The starting design is a nanobody modelled against YhbY, an RNA-binding ribosome assembly protein from Chromatiales. The structures and binding effects described here are inferred by computation, not observed in experiments.

Target sequence: MNLTARQRQYLRAEAHHLKPVVLLGQHGLTEAVLAEIEQALETHELIKVRVPGVERDEKREIIEAITAQTLSTLVQTVGHVAVLFRPRASYSDFNLPRPGNSPRQ

Starting nanobody sequence: QVQLVESGGGLVQPGGSLRLSCVASGFTLSGFAVNWFRQAPGKEREFVAGVGASGDQIYYADSVKGRFTVSRDDAKNTVYLQMNSLKPEDTGVYYCKRWSTSLQKLLWGQGTQVTVSS

Predicted structure:
Amino acid sequence: MNLTARQRQYLRAEAHHLKPVVLLGQHGLTEAVLAEIEQALETHELIKVRVPGVERDEKREIIEAITAQTLSTLVQTVGHVAVLFRPRASYSDFNLPRPGNSPRQ
Amino acid sequence: QVQLVESGGGLVQPGGSLRLSCVASGFTLSGFAVNWFRQAPGKEREFVAGVGASGDQIYYADSVKGRFTVSRDDAKNTVYLQMNSLKPEDTGVYYCKRWSTSLQKLLWGQGTQVTVSS
């Protein structure tokens, strides 16, 4: 899913006060962690995942693996936290701004 | 040792069709999403299509929607990319990609060449 700049801004605002619901541990991105992320995306659609404090390239690869494996979209990365979005196929609780509309509404 | 192997590429005229396969060995594809990427000479790899763990989540790049179909056959440990109505701009090396939990790395296949030319 490709997000416009306005849609990203809307989702960043919606995510601002959320706490990470999934934290990667010493074993990295395991099947169990992927299943946990999958469940969180289905439940909440917009989530924060904390990625271990590793070098920038490894962090990027882990985040890319998460989005690729869950078919989610990276909204932003703030330090060690990745903000992920995946709307439910049936319905979404988020009303993304249409192209050309301000997300402030 | 775990690996992904793409096959099914070749030379085809515009408007033709090809079916690519991505076969996993050393691990199972069941329960994991698999993504197809392509790379034209002098360009970066670009996303083409992805199929989720269950086969119900499918996403296509806009440039291939309506022409390409991704599918999986977990019993054969294989993901397919059916490419119809091929255009010269579809030319490139096609790769499949999946996360390896044991290696903690993204795995890429070696690629299969697709050339669309008169």
């Amino acid at each position: 899913m490709n997000l416009t700049a306005r849609q990203r801004q809307y989702l960043r605002a919606e995510a601002h006060h959320l706490k990470p619901v999934v934290l990667l541990g010493q074993h990295g991105l395991t099947e169990a962690v992927l299943a946990e992320i999958e469940q969180a995306l289905e439940t909440h659609e917009l989530i924060k995942v904390r990625v271990p404090g590793v070098e920038r390239d490894e962090k990027r690869e882990i985040i890319e693996a998460i989005t690729a494996q869950t078919l989610s979209t990276l909204v932003q990365t703030v330090g060690h936290v990745a903000v992920l979005f995946r709307p439910r196929a049936s319905y979404s609780d988020f009303n993304l701004p249409r192209p050309g509309n301000s997300p402030r509404q | 040792q775990v690996q992904l192997v793409e096959s099914g590429g070749g030379l085809v005229q515009p408007g033709g069709s090809l079916r690519l396969s991505c076969v996993a060995s050393g691990f199972t594809l069941s329960g994991f999403a698999v993504n197809w990427f392509r790379q034209a000479p002098g360009k970066e790899r670009e996303f083409v299509a992805g199929v989720g763990a269950s086969g119900d989540q499918i996403y296509y790049a806009d440039s291939v929607k309506g022409r390409f179909t991704v599918s999986r056959d977990d019993a054969k440990n294989t993901v397919y990319l059916q490419m119809n109505s091929l255009k010269p701009e579809d030319t490139g090396v096609y790769y499949c990609k999946r996360w390896s939990t044991s290696l903690q790395k993204l795995l890429w296949g070696q690629g299969t060449q697709v050339t669309v030319s008169s």

Both chains are numbered sequentially, without an antibody numbering scheme. In the binder's CDR1, Phe32, Ala33 and Asn35 meet helical target residues Glu31, Leu34, Ala68 and Gln69. In CDR2, Tyr59 reaches the target's Met1. CDR3 spans the target's loop at Leu29 and Thr30 and its helix from Glu61 to Gln69, with binder Trp99 in the middle and Lys97 forming a salt bridge to target Glu64. Each mutant is made from, and compared with, the best design so far, called the template.

The first mutant changes asparagine 35 to aspartate, arginine 98 to asparagine and threonine 101 to isoleucine. Asn35 hydrogen-bonds to the backbone of target Ala68, Arg98 grazes target Gln69, and Thr101 rests on target Thr30. Is this predicted to raise, lower or preserve binding?

It lowers predicted binding sharply, and no reliable pose emerges. Aspartate lacks asparagine's amide hydrogen-bond donor and brings negative charge toward an acidic helix, which may contribute.

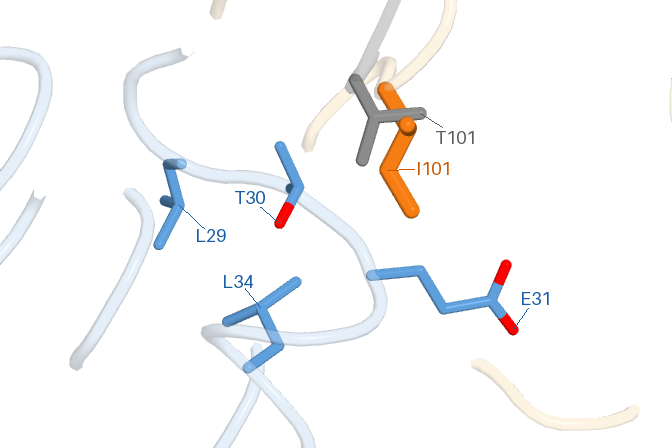
Threonine 101 to isoleucine is shown near target Leu29, Thr30, Glu31 and Leu34, with the old side chain gray, the new one orange and target residues blue. Dashes in these pictures mark polar contacts in a single prediction; the description keeps to bonds found in a majority of the models.

In CDR2, glycine 52 to serine comes with glutamine 57 to arginine. Both original residues brush target Leu71, and Gln57 also skims Glu38 and Arg86. Does predicted binding go up, go down or stay flat?

Up, and this mutant becomes the template. Arg57 forms a salt bridge with target Glu42 and lies against Arg86, despite their like charges. Ser52 still makes little contact, so arginine's reach and charge are the likelier explanation.

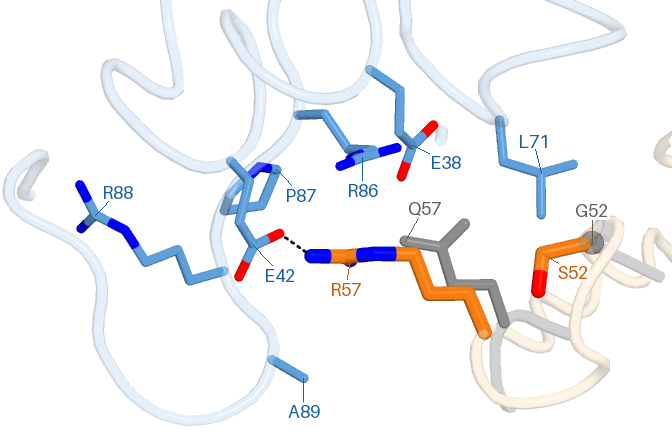
Glutamine 57 to arginine and glycine 52 to serine are shown with target Glu38, Glu42, Leu71 and Arg86.

Take serine 52 to arginine, arginine 57 to lysine and glutamine 104 to methionine. Ser52 grazes target Leu71, Arg57 pairs with Glu42, and CDR3's Gln104 hydrogen-bonds to the Leu29 backbone. Will the modelled binder engage more strongly?

No, far less strongly, and the model finds no convincing placement. Lysine keeps the charge but lacks arginine's broad guanidinium group, while methionine gives up a polar amide. Either could matter, as could the bulk at 52.

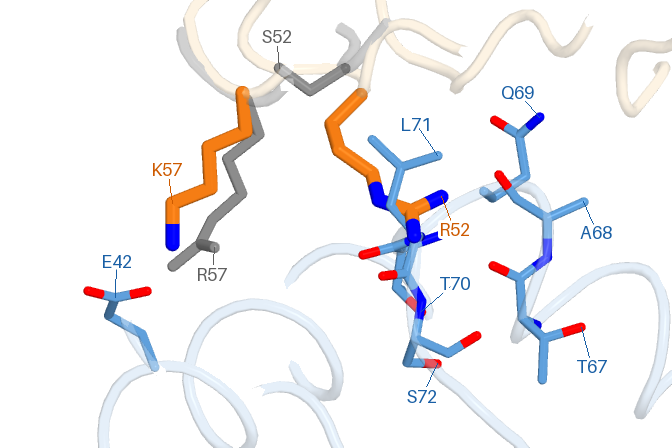
Arginine 57 to lysine and serine 52 to arginine are shown near target Glu42, Gln69 and Leu71, with the mutant laid onto the template's pose.

Another mutant changes alanine 33 to serine and arginine 57 to leucine. Ala33 packs against target Gln69 and bonds to it through the backbone, while Arg57 contacts Glu42 and Arg86. Would dropping this mutant from the panel mean missing a better predicted binder?

No, predicted binding declines steeply, leaving no dependable pose. Leucine cannot form the salt bridge, a plausible cost, though the serine's share is unknown.

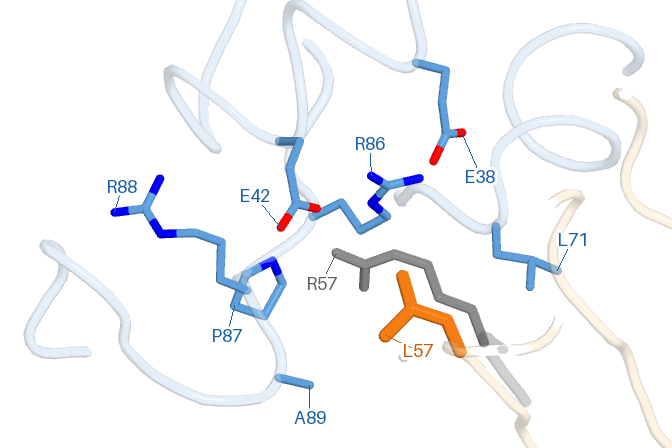
Arginine 57 to leucine is shown with target Glu38, Glu42, Leu71 and Arg86.

Consider alanine 33 to glutamine, glycine 50 to threonine and serine 52 to tyrosine. Ala33 sits on target Gln69, and the two CDR2 residues lie at the edge of Leu71. How does predicted affinity change?

It probably falls a long way, and the complex cannot be modelled with confidence. Enlarging three small residues together may crowd the approach to the target's helix.

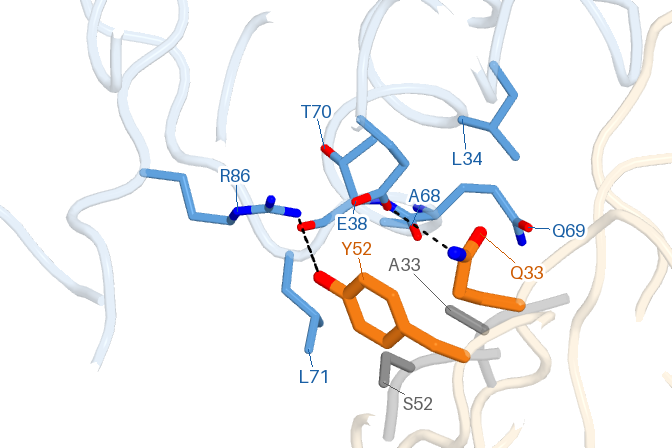
Alanine 33 to glutamine and serine 52 to tyrosine are shown near target Ala68, Gln69 and Leu71.

Now phenylalanine 32 to tyrosine joins threonine 101 to phenylalanine and leucine 106 to phenylalanine. On the target, Phe32 touches Glu31 and Gln69, Thr101 touches Thr30, and Leu106 covers Glu61, Glu64 and Ala65, with a backbone bond to Glu61. What happens to modelled recognition?

Predicted recognition improves, and all three changes enter the template. Tyr32 hydrogen-bonds to target Glu31, and Phe101 spreads across Leu29, Thr30, Glu31 and Leu34. Phe106 loses the backbone bond but reaches Ala68. The rings probably help by covering more nonpolar surface, although their contributions cannot be separated.

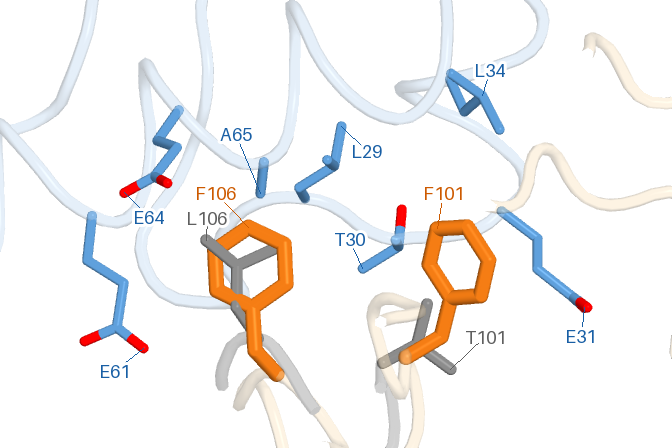
Leucine 106 to phenylalanine and threonine 101 to phenylalanine are shown with target Leu29, Leu34, Glu61, Glu64 and Ala65.

Suppose the changes are arginine 57 to asparagine, phenylalanine 101 to asparagine and phenylalanine 106 to serine. Arg57 pairs with target Glu42, Phe101 covers the Leu29 patch, and Phe106 lies along the Ala65 helix. Should the model show binding raised, lowered or preserved?

Greatly lowered, with no trustworthy pose. These shorter polar side chains presumably replace neither the salt bridge nor the surface the rings bury.

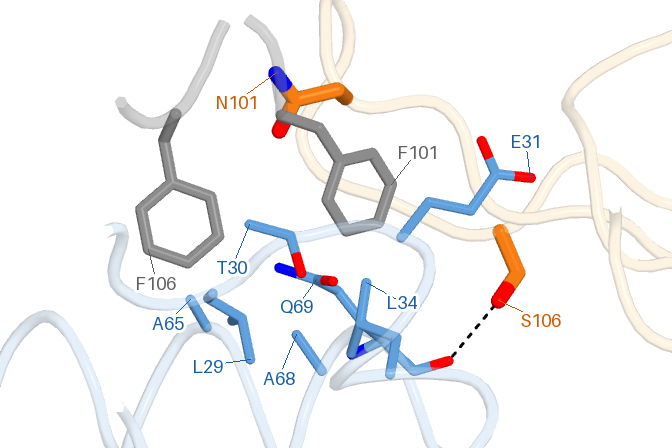
Phenylalanine 101 to asparagine and phenylalanine 106 to serine are shown near target Leu29, Leu34, Ala65 and Ala68.

One mutant combines glycine 50 to tyrosine, tryptophan 99 to leucine and phenylalanine 101 to tyrosine. Gly50 is just within reach of target Leu71. Trp99 bonds to the Leu29 backbone and contacts Glu61, Ala65 and Gln69, while Phe101 covers Leu29 and Leu34. Is predicted binding up, down or flat?

Far down, and no pose is convincing. Leucine has neither tryptophan's broad ring nor its hydrogen-bond donor, making it a suspect, but either tyrosine may also fit poorly.

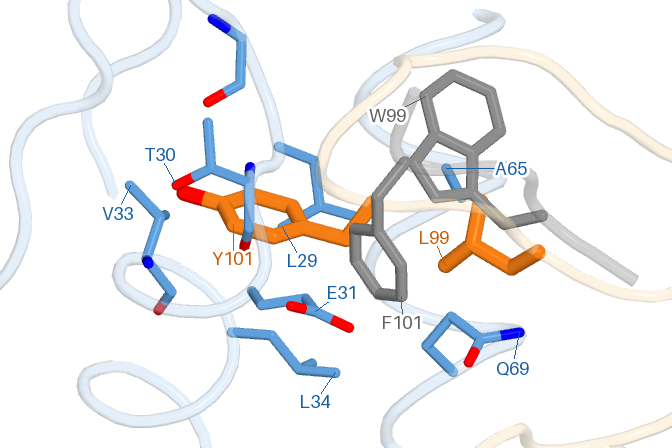
Tryptophan 99 to leucine and phenylalanine 101 to tyrosine are shown near target Leu29, Leu34, Ala65 and Gln69, with the mutant superposed on the template's pose.

Tyrosine 59 to aspartate is paired with phenylalanine 101 to methionine. Tyr59 lies on target Met1 and bonds to the backbone of Met1 and Asn2, while Phe101 spans Leu29, Thr30, Glu31 and Leu34. Is the binder expected to engage more strongly?

No, less strongly in the model. Asp59 keeps only the bond to Met1, Met101 misses Leu29, and binder Trp99 loses its bond to that residue. Thinner packing at both sites may explain the decline.

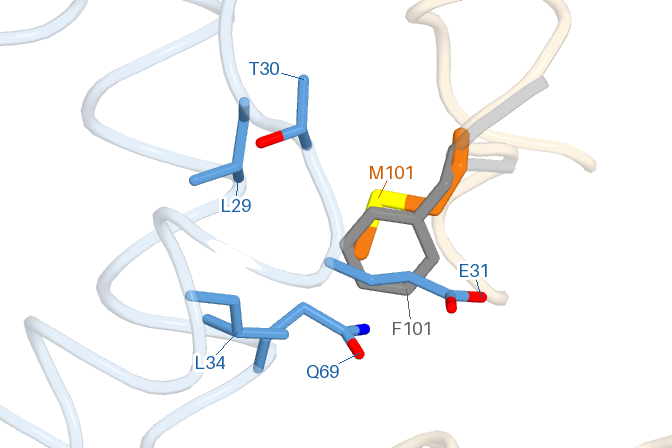
Phenylalanine 101 to methionine is shown with target Leu29, Thr30, Glu31 and Leu34.

Take alanine 33 to phenylalanine, asparagine 35 to isoleucine and tyrosine 59 to valine. The original residues hydrogen-bond to target Gln69, Ala68 and the N-terminus, respectively. Would skipping this mutant mean overlooking a better predicted binder?

No, predicted binding declines. Phe33 keeps its backbone bond and adds contact with target Ala68 and Leu71, but Ile35 and Val59 lose their hydrogen bonds, and Arg57 loses its salt bridge. The added packing apparently does not repay those polar losses.

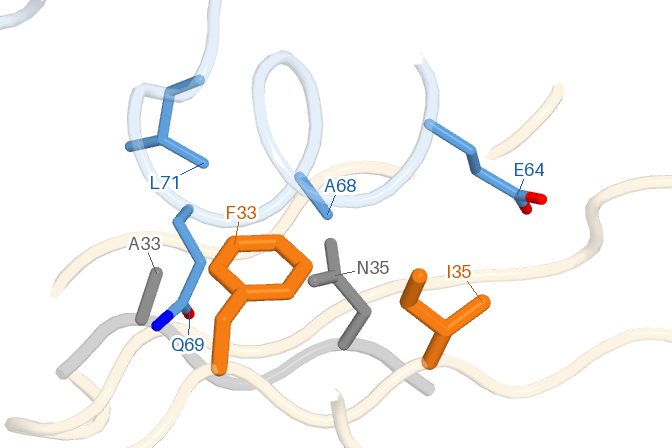
Alanine 33 to phenylalanine and asparagine 35 to isoleucine are shown with target Glu64, Ala68, Gln69 and Leu71.

Here the changes are tyrosine 32 to phenylalanine, serine 52 to aspartate and glutamine 104 to glycine. Tyr32 bonds to target Glu31, Ser52 brushes Leu71, and Gln104 touches Gly28 and bonds to the Leu29 backbone. How is affinity expected to change?

It probably drops substantially. Phe32 and Asp52 make only glancing contact, Gly104 makes no lasting contact, and Trp99 also loses its bond to target Leu29. The hydrogen bonds around this target loop seem important as a group.

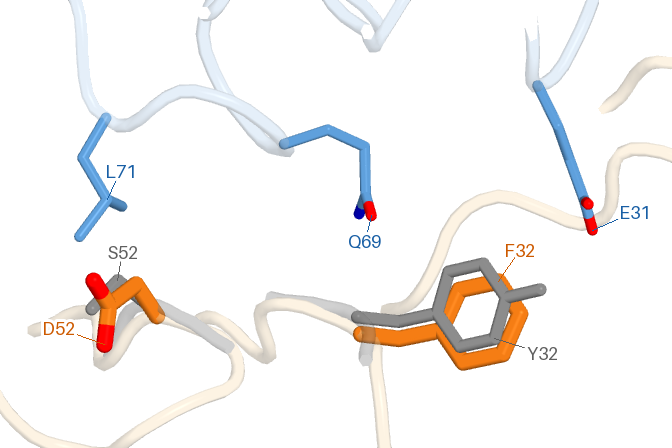
Tyrosine 32 to phenylalanine and serine 52 to aspartate are shown with target Glu31, Gln69 and Leu71.

Arginine 57 to lysine is combined with phenylalanine 106 to tryptophan. Arg57 meets target Glu42 and Arg86, and Phe106 covers Glu61, Glu64, Ala65 and Ala68. Can you work out the effect on predicted recognition?

Recognition suffers badly in the model. Trp106 gains a hydrogen bond to target Glu61, but Lys57 holds no stable contact and Trp99 loses its bond to Leu29. Positive charge alone seems insufficient at 57, and the larger ring may also disturb CDR3.

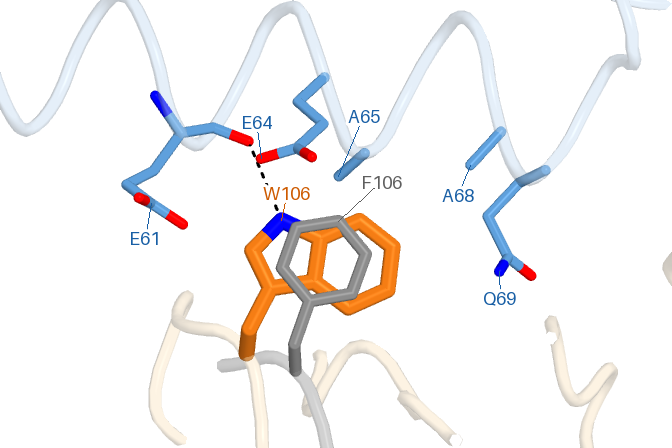
Phenylalanine 106 to tryptophan is shown with target Glu61, Glu64, Ala65 and Ala68.

One change falls in each CDR with serine 30 to glycine, aspartate 56 to isoleucine and leucine 103 to arginine. None of the original residues touches the target consistently. Does the prediction show binding raised, lowered or preserved?

Raised, and the template takes all three. The new residues make no consistent contact either, so contacts do not explain the gain. Loop shape or a more positive charge near an acidic surface might contribute.

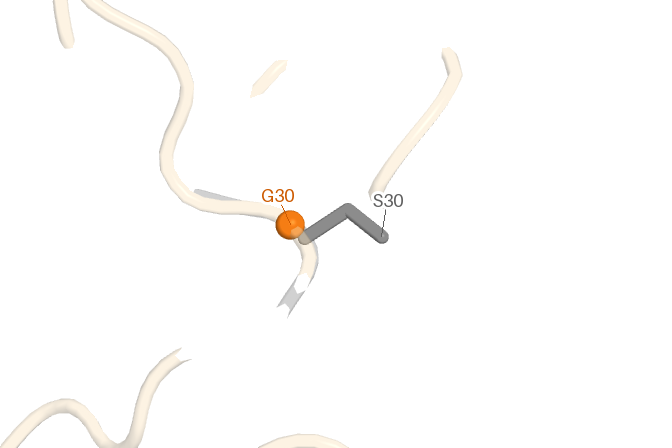
Serine 30 to glycine is shown, with no target residue close enough to draw.

Consider glycine 50 to tryptophan with arginine 98 to tyrosine. Gly50 only skims target Leu71, as Arg98 does Gln69. Up, down or flat: where does modelled binding go?

Down, by a wide margin. Trp50 bonds to the backbone of target Ala68 and packs against Thr70 and Leu71, yet Tyr98 makes no stable contact and binder Tyr32 loses its hold on Glu31. The bulky ring may shift the binder, or Arg98 may have a supporting role.

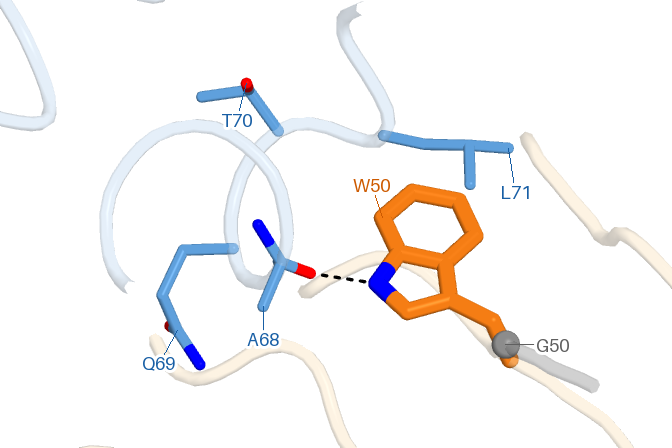
Glycine 50 to tryptophan is shown with target Ala68, Gln69, Thr70 and Leu71.

In CDR2, alanine 53 to glycine accompanies tyrosine 59 to glutamate. Ala53 has no regular target partner, while Tyr59 rests on Met1 and bonds to the backbone of Met1 and Asn2. Will the binder engage more strongly in the model?

Yes, and both changes join the template. Glu59 loses the bond to target Asn2 but keeps its bond and packing with Met1 and adds Leu71. Its extra length may allow packing that aspartate could not, though Gly53, still out of contact, could help indirectly.

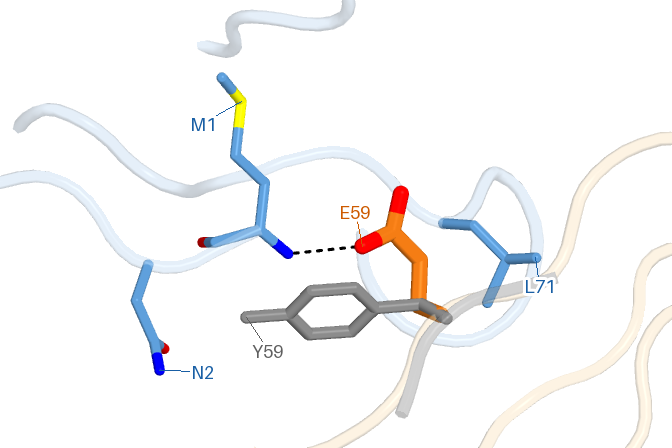
Tyrosine 59 to glutamate is shown with target Met1, Asn2 and Leu71.

Take arginine 57 to proline with lysine 105 to arginine. Arg57 contacts target Glu42 and Arg86 and now also bonds to the Pro87 backbone, while CDR3's Lys105 grazes Glu61. Would leaving this mutant out mean missing a better predicted binder?

No, predicted binding declines. Pro57 packs only against target Leu71, and Arg105 remains peripheral. Losing the polar contacts of Arg57 is the likely cause.

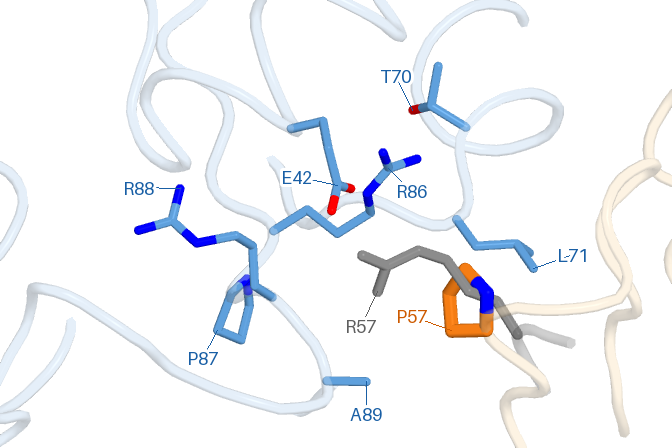
Arginine 57 to proline is shown with target Glu42, Leu71, Arg86 and Pro87.

The best design overall is therefore the template carrying Gly30, Tyr32, Ser52, Gly53, Ile56, Arg57, Glu59, Phe101, Arg103 and Phe106. It is predicted to bind far better than the start, with a confidently modelled interface in which framework Asp62 also hydrogen-bonds to target Asn2.

Final nanobody sequence: QVQLVESGGGLVQPGGSLRLSCVASGFTLGGYAVNWFRQAPGKEREFVAGVSGSGIRIEYADSVKGRFTVSRDDAKNTVYLQMNSLKPEDTGVYYCKRWSFSRQKFLWGQGTQVTVSS

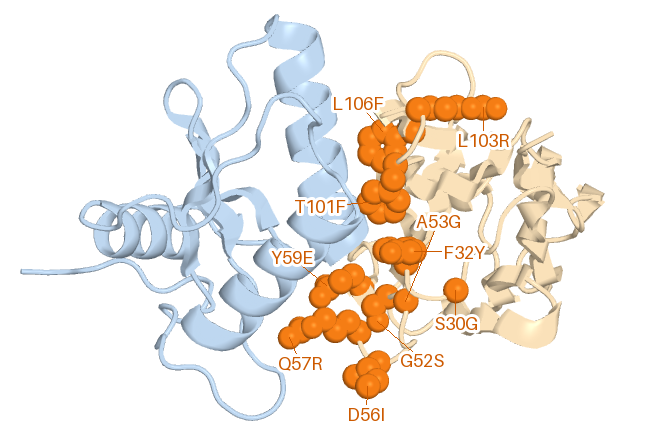
The final complex is shown with the target pale blue, the binder pale orange and side chains that differ from the start as orange spheres.

Against this target, the predictions favor an aromatic CDR3, with Trp99 between the target's Leu29 loop and Ala65 helix, Phe101 over Leu29 and Leu34, and Phe106 along the helix. They favor polar partners around that core: binder Tyr32 for target Glu31, Asn35 for the Ala68 backbone, Gln104 for the Leu29 backbone and Glu59 for Met1, with a small Ala33 against Gln69. At 57 they favor arginine, which reaches target Glu42 and the loop at Arg86 and Pro87. Every mutant replacing it fares worse, even with lysine.

The predictions argue against bulk at binder positions 33, 50 and 52, against shrinking the CDR3 rings, and against new contacts that cost existing hydrogen bonds. Because every mutant carries several changes, these preferences describe combinations more securely than any single residue.